# Shaping a minibinder around a tryptophan in a DUF5655 protein

A tryptophan in the last helix of the target, a DUF5655 domain-containing protein from Chryseobacterium, is the landmark of this binding site. Two helices of an 89-residue minibinder lie against its broad indole ring.

Target sequence: MKTTLQYQDRLHYAEVYASDILELKNIFLQQLNLNKINKNFGIPFLLVRKGNKIMAFASLIINQENQIDFEIHGKFDLRINEREDFMSKAKDYCIRNTSDNFRNPDELQYNIQRMVDWLNN

Starting binder: MSLKELVELTREAENVVVNAVRGKKRSVPELVGIILKIIDNTKPRNQPRANETIKSIINVAILSPEIPVSRRVEIVKELFSELIKVVKA

Folding the sequences together gives this model.
Amino acid sequence: MKTTLQYQDRLHYAEVYASDILELKNIFLQQLNLNKINKNFGIPFLLVRKGNKIMAFASLIINQENQIDFEIHGKFDLRINEREDFMSKAKDYCIRNTSDNFRNPDELQYNIQRMVDWLNN
Amino acid sequence: MSLKELVELTREAENVVVNAVRGKKRSVPELVGIILKIIDNTKPRNQPRANETIKSIINVAILSPEIPVSRRVEIVKELFSELIKVVKA
Repeated sequence: MKTTLQYQDRLHYAEVYASDILELKNIFLQQLNLNKINKNFGIPFLLVRKGNKIMAFASLIINQENQIDFEIHGKFDLRINEREDFMSKAKDYCIRNTSDNFRNPDELQYNIQRMVDWLNN
Repeated sequence: MSLKELVELTREAENVVVNAVRGKKRSVPELVGIILKIIDNTKPRNQPRANETIKSIINVAILSPEIPVSRRVEIVKELFSELIKVVKA
């Protein structure tokens, strides 16, 4: 039996695909009132939807200690427990992924610079 | 990496990008990683041209949803043909 609350509150997690990138760019620019992305856009890897609406996404970033971390962008209509669950999912994804973007800070920094270059026409 | 391997990697990237234009799912970190291997293994003198060609590919494939899918695929394939020439130069 479905309830209106359960149906409307269901979160769907997905990896970020190339077809998502334009929408994520627009979310980032709108949220920060920018016309060009910056390094904090990062390398997006996980997103969460309610229905067809992307509510938030997680990106790999280089933090102030020059270490690999992630940052959450969006969060338009997420409750605090939903945000915490998404953060837990993003953390698990980072722990399980052994590729160079998730393990090599110099590689990630280079990849972020290229992503920004490619997406800022 | 040998030139043969670089050409094969570039053709793999073409297949991945074309399939992404057609709606097939591929994770962004994986896609970025493949594309950057191409640049990193291209001769330094050719890396600026390789990067510019890749920017054009990204613009058509990802940033231009107003262009019909079949046309985006055609343009992407043409741009990857140019990229192959750049990596061989």

That tryptophan, Trp118, meets Ile35 and Leu36 from the binder's second helix and Asn51, Ile54, Lys55 and Ile58 from its third. Beside it, the target presents the opposite charges of Arg114 and Asp117. Target Val16, Tyr17, Ala18, Ile21 and Leu22 form a further, largely nonpolar patch.

Every structure and effect on binding here comes from computation, with nothing measured at the bench. Each variant is compared with the baseline, the best design up to that point.

## 1. Lys25→Met

Lys25→Met, in the binder loop before helix 2, is predicted to impair binding. Methionine rests against target Tyr17 as lysine did, so the local contacts offer no explanation. Farther off, binder Leu36 slips away from target Arg114 and Trp118, which may contribute.

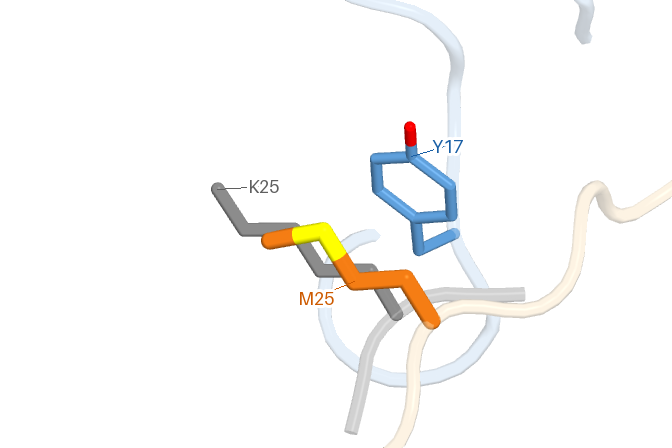
Lys25→Met beside target Tyr17, with the old side chain in gray, the new one in orange and the target in blue. These views use one predicted model apiece and draw its polar contacts as dashes; the text follows the consensus of the predictions, so the two can differ.

## 2. Leu63→Phe

Predicted affinity decreases with Leu63→Phe in helix 3. The ring keeps leucine's contacts with target Leu22 and Leu119 and also reaches the target's own Lys25. The cause of the loss is unclear, but touching more of the target evidently need not mean fitting it better.

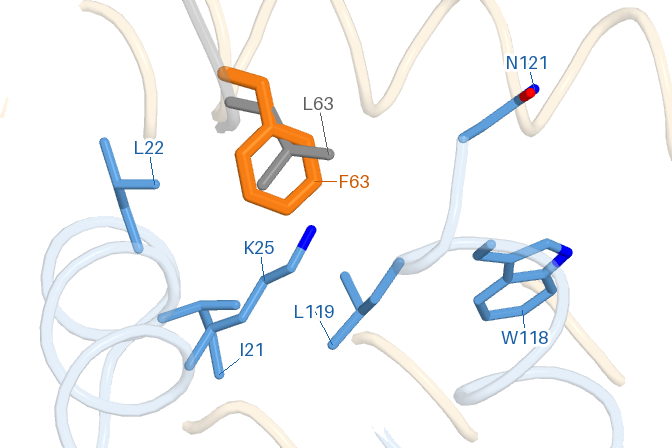
Leu63→Phe among target Leu22, Lys25 and Leu119.

## 3. Val28→Asn

Val28→Asn, in helix 2, scores far below the baseline. Valine nestles against target Val16, Tyr17 and Ile21, with a backbone hydrogen bond to Val16. The variant cannot be placed reliably on the target, so its contacts are unknown. A polar amide probably suits this greasy patch poorly.

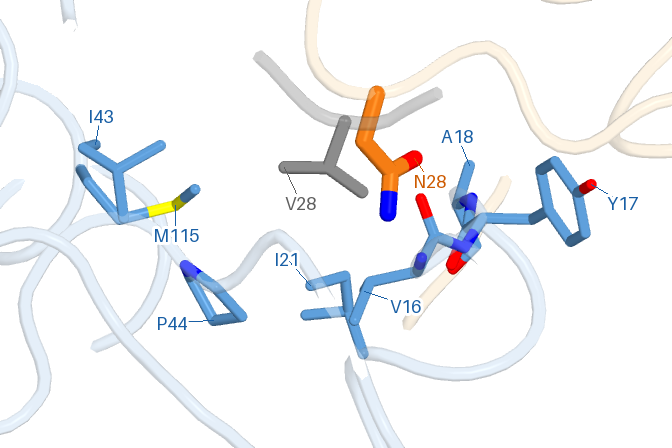
Val28→Asn, overlaid on the baseline's pose, near target Val16, Tyr17 and Ile21.

## 4. Leu63→Lys

The mutation Leu63→Lys is predicted to impair binding. Lysine hydrogen-bonds to the target backbone at Trp118 and Asn121 but abandons Leu22 and Leu119. These polar bonds, which compete with water, seem not to repay the lost hydrophobic contact.

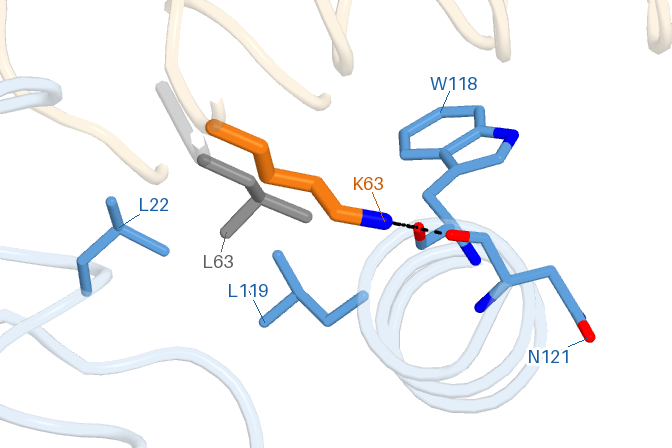
Leu63→Lys with target Leu22, Trp118, Leu119 and Asn121.

## 5. Lys55→Arg

Lys55→Arg, in helix 3, leaves predicted affinity about the same. Arginine preserves the salt bridge to target Asp117 and the contact with Trp118, while adding a hydrogen bond to the Asp117 backbone and touching Asn121. Either long, positive side chain appears adequate, and lysine stays.

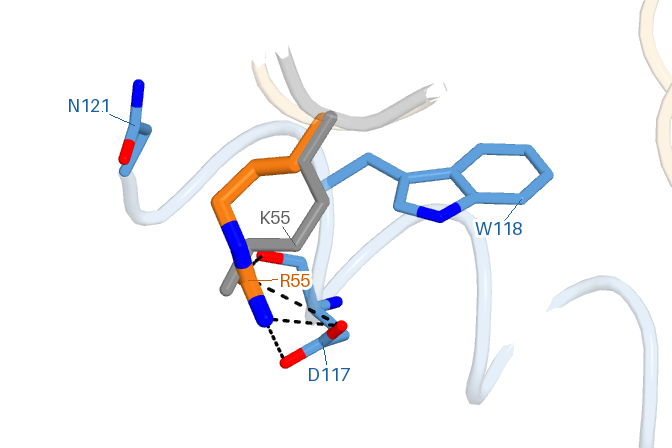
Lys55→Arg facing target Asp117, Trp118 and Asn121.

## 6. Arg26→Leu

Predicted affinity increases greatly with Arg26→Leu, in the loop before helix 2. Arginine only grazed target Val16, Tyr17 and Ala18, whereas leucine settles against Ala18 and forms a backbone-to-backbone hydrogen bond with it. A compact, uncharged side chain may let the loop sit closer to this nonpolar patch. The gain comes even though binder Val28 loses its hydrogen bond to target Val16. Leu26 is carried forward.

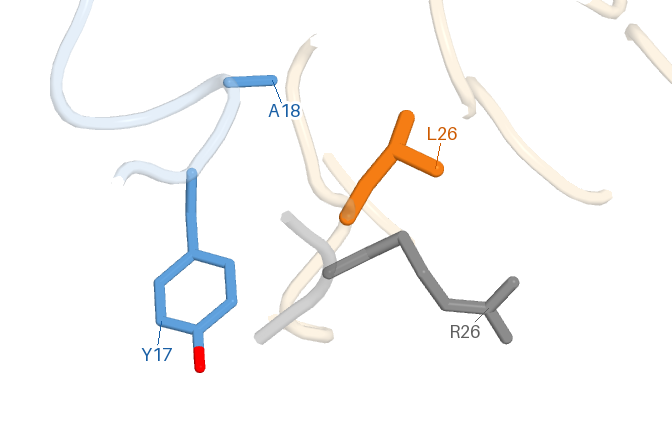
Arg26→Leu next to target Tyr17 and Ala18.

## 7. Asp40→Ser

Asp40→Ser, in helix 2, scores below the new baseline. Aspartate lies against target Tyr110 and hydrogen-bonds to it, while serine makes no lasting contact with the target. The shorter side chain probably cannot span the gap.

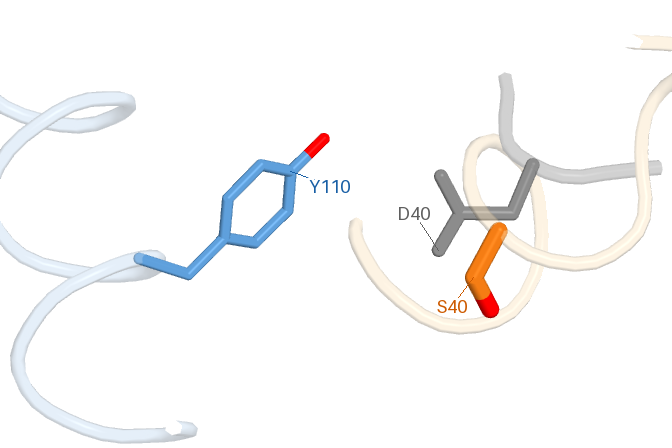
Asp40→Ser opposite target Tyr110.

## 8. Leu63→Trp

With Leu63→Trp, predicted binding is essentially unchanged. Tryptophan keeps target Leu22 but loses Leu119, and the binder shifts its pose, taking its Val32 and Ile35 off target Trp118. New contacts with target Ala18, Ile43 and Arg114 may compensate. Leucine is retained.

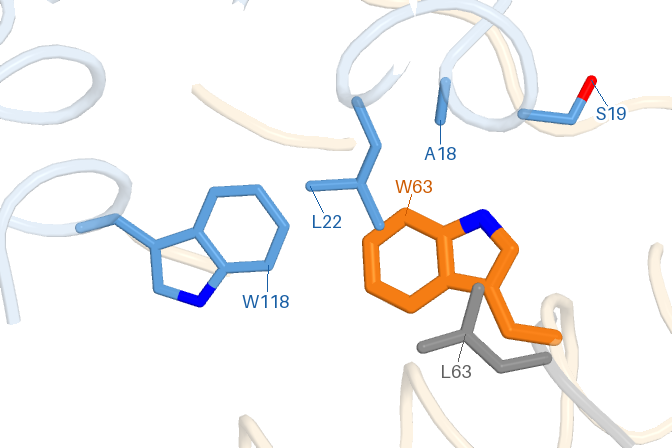
Leu63→Trp near target Ala18, Leu22 and Trp118, with the baseline binder overlaid on the variant's pose.

## 9. Lys55→Arg

Lys55→Arg, now in the presence of Leu26, scores level with the baseline. The salt bridge to target Asp117 and the packing against Trp118 persist. Once again an added hydrogen bond to the Asp117 backbone brings no clear benefit, and lysine remains.

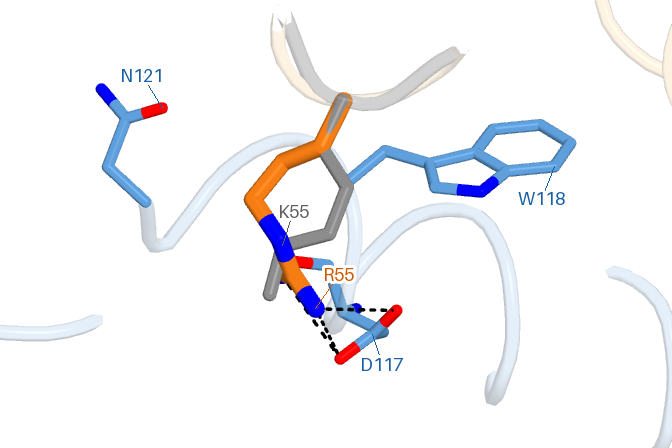
Lys55→Arg alongside target Asp117, Trp118 and Asn121.

## 10. Lys55→Tyr

Lys55→Tyr is predicted to impair binding severely. Tyrosine still leans on target Asp117 and Trp118, but it cannot form the salt bridge, and binder Asn51 also loses its hydrogen bond to Asp117. Since arginine is tolerated here, positive charge is the likely requirement.

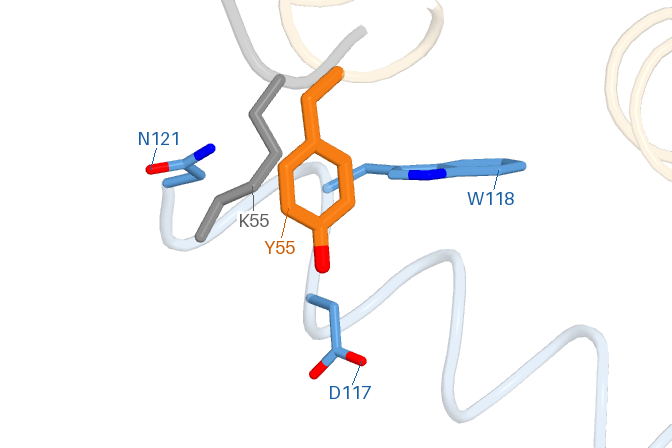
Lys55→Tyr with target Asp117, Trp118 and Asn121.

## 11. Asn51→Glu

Predicted affinity falls with Asn51→Glu in helix 3. Asparagine, both a donor and an acceptor, hydrogen-bonds to target Arg114, Asp117 and Trp118. Glutamate keeps the Trp118 bond and forms a salt bridge with Arg114, but brings negative charge close to Asp117. That repulsion plausibly outweighs the new attraction.

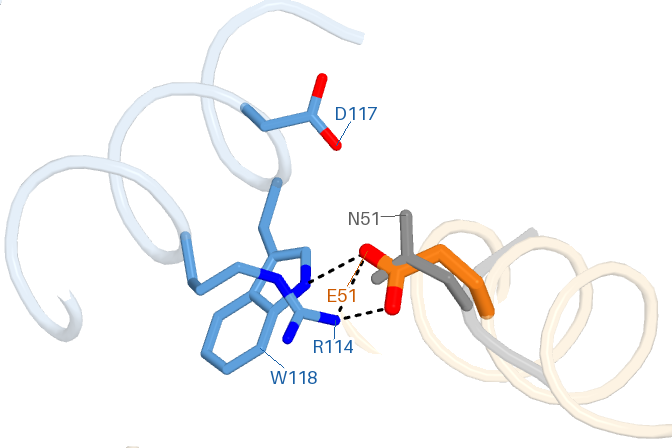
Asn51→Glu amid target Arg114, Asp117 and Trp118.

## 12. Asn59→Thr

Asn59→Thr, in helix 3, makes little difference to predicted binding and is not kept. Threonine turns a glancing contact with target Asn121 into a hydrogen bond. That residue ends the target chain shown, where mobility may make such a bond worth little.

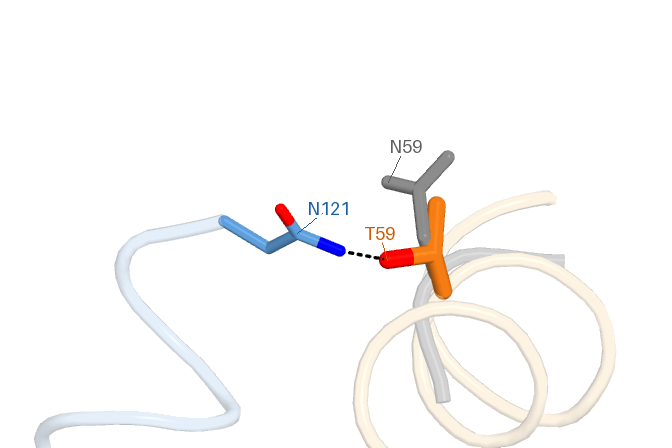
Asn59→Thr beside target Asn121.

## 13. Ser27→Thr

The loop mutation Ser27→Thr scores about even with the baseline. Threonine rests on target Tyr17, which serine merely brushed, and binder Val28 regains its backbone bond to target Val16. Meanwhile, binder Leu26 stops packing against target Ala18. These changes may cancel, and serine stays.

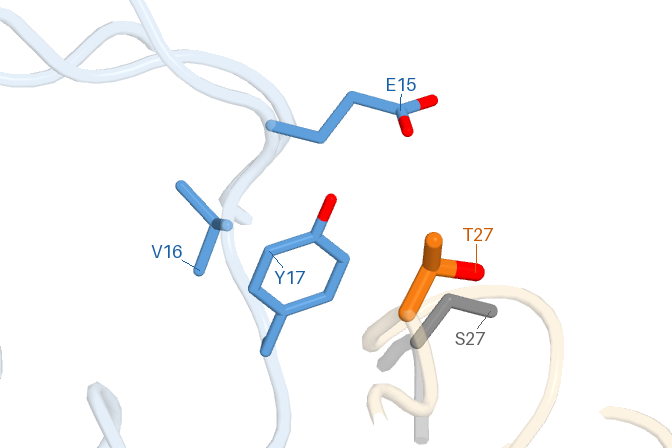
Ser27→Thr near target Glu15, Val16 and Tyr17.

## 14. Leu26→Trp

Predicted affinity decreases sharply with Leu26→Trp. The backbone hydrogen bond to target Ala18 survives, but the packing against it disappears. Variant 13 lost that packing without penalty, so the contacts do not fully explain the drop. Like arginine, tryptophan may be too large for this loop position.

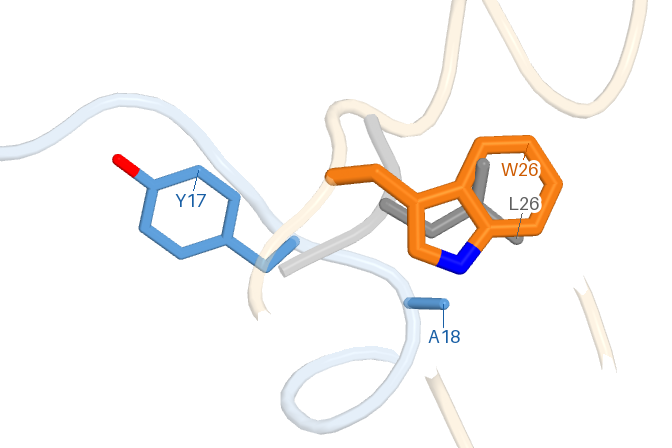
Leu26→Trp by target Tyr17 and Ala18.

## 15. Ile58→Val

Ile58→Val, in helix 3, has no appreciable effect on predicted affinity. Valine is one carbon smaller yet still reaches target Trp118, suggesting that either branched hydrophobic residue can cover this part of the ring. The baseline keeps isoleucine.

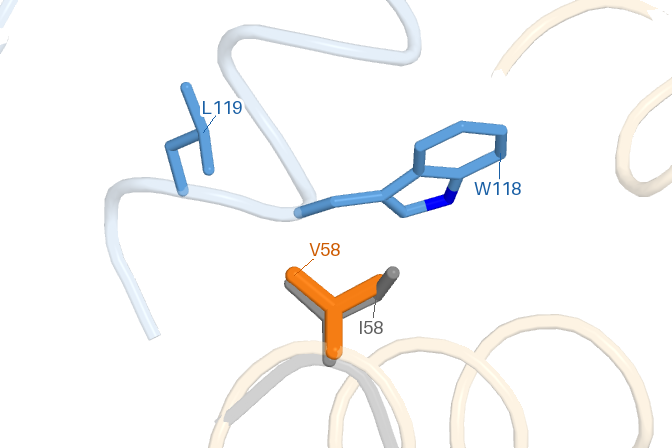
Ile58→Val with target Trp118 and Leu119.

## 16. Ile35→Leu

Ile35→Leu, in helix 2, is predicted to improve binding. Both isomers lie against target Trp118, but leucine branches farther from the backbone, which may fit the indole better and generally favors a helix. Binder Pro29 also recovers contact with target Ile43. Leu35 joins Leu26 in the baseline.

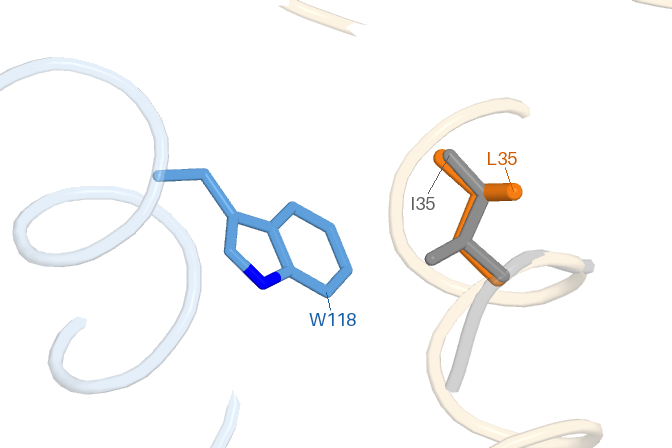
Ile35→Leu against target Trp118.

## 17. Ile62→Phe

Predicted binding holds steady with Ile62→Phe in helix 3. The ring stays on target Ala18 but gives up Ile21. Elsewhere, binder Lys55 gains hydrogen bonds to the target backbone at Asp117 and Asn120, perhaps offsetting that loss. The mutation is not carried forward.

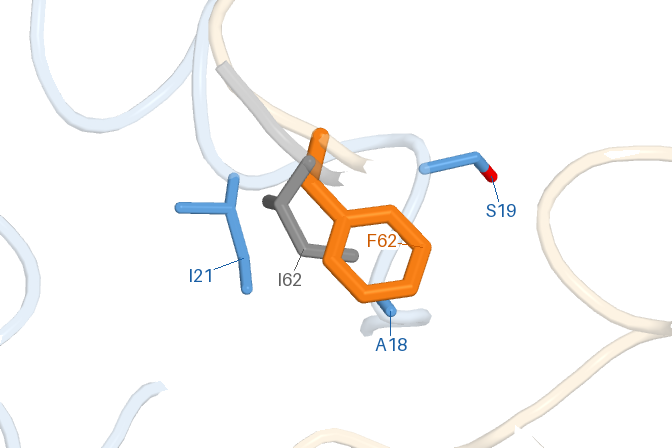
Ile62→Phe near target Ala18, Ser19 and Ile21.

## 18. Leu36→Ser

Leu36→Ser, in helix 2, scores above the baseline. Leucine pressed against target Tyr110, Asn111 and Arg114, all of which carry polar groups. Serine hydrogen-bonds to Asn111 and, through its backbone, to Arg114, so a small polar residue may be the better match here.

Binder Val28 and Pro29 also regain backbone hydrogen bonds to target Val16 and Asn101, respectively, although binder Asn51 loses its bond to target Arg114. The benefit may therefore be partly indirect. Ser36 enters the baseline.

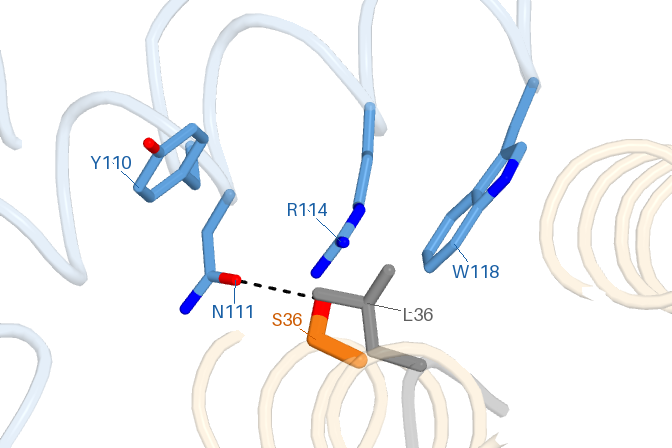
Leu36→Ser among target Tyr110, Asn111, Arg114 and Trp118.

## 19. Ile39→Arg

Ile39→Arg, in helix 2, is predicted to impair binding. Both side chains touch target Arg114, but arginine sets one positive charge beside another, a likely source of repulsion. The backbone hydrogen bonds just regained by binder Val28 and Pro29 vanish too, and isoleucine stays.

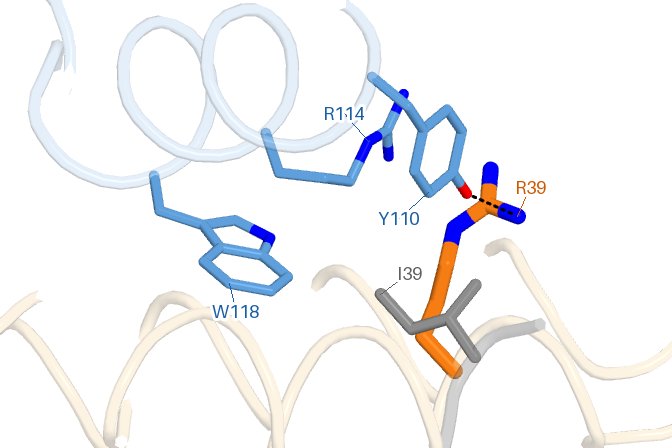
Ile39→Arg with target Tyr110, Arg114 and Trp118.

## What this target wants from a binder

The best design is variant 18, which combines Arg26→Leu, Ile35→Leu and Leu36→Ser. Its predicted binding is far better than that of the start, and its interface is modelled with confidence.

Final binder: MSLKELVELTREAENVVVNAVRGKKLSVPELVGILSKIIDNTKPRNQPRANETIKSIINVAILSPEIPVSRRVEIVKELFSELIKVVKA

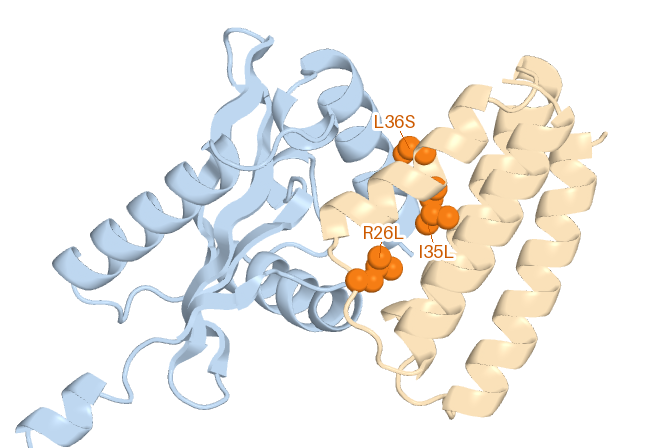
The final complex, with the target in pale blue, the binder in pale orange and the side chains that differ from the start as orange spheres.

The predictions favor an aliphatic cradle for target Trp118, built from binder positions 32, 35, 54 and 58. Leucine is preferred to isoleucine at 35, while valine serves as well as isoleucine at 58. On the target's nonpolar patch from Val16 to Leu22, they favor medium-sized hydrophobic residues: binder Leu26, Val28, Ile62 and Leu63. Aromatic replacements at 26, 62 and 63 are neutral at best, and tryptophan at 26, asparagine at 28 and phenylalanine or lysine at 63 are best avoided.

Around the polar rim, the predictions favor a positive side chain at binder position 55 for target Asp117 and a neutral amide at 51. Serine at 36 suits target Asn111, and aspartate is preferred to serine at 40, where it ends up paired with target Arg114. They disfavor removing the charge at 55, or introducing a like charge at 51 beside target Asp117 or at 39 beside target Arg114.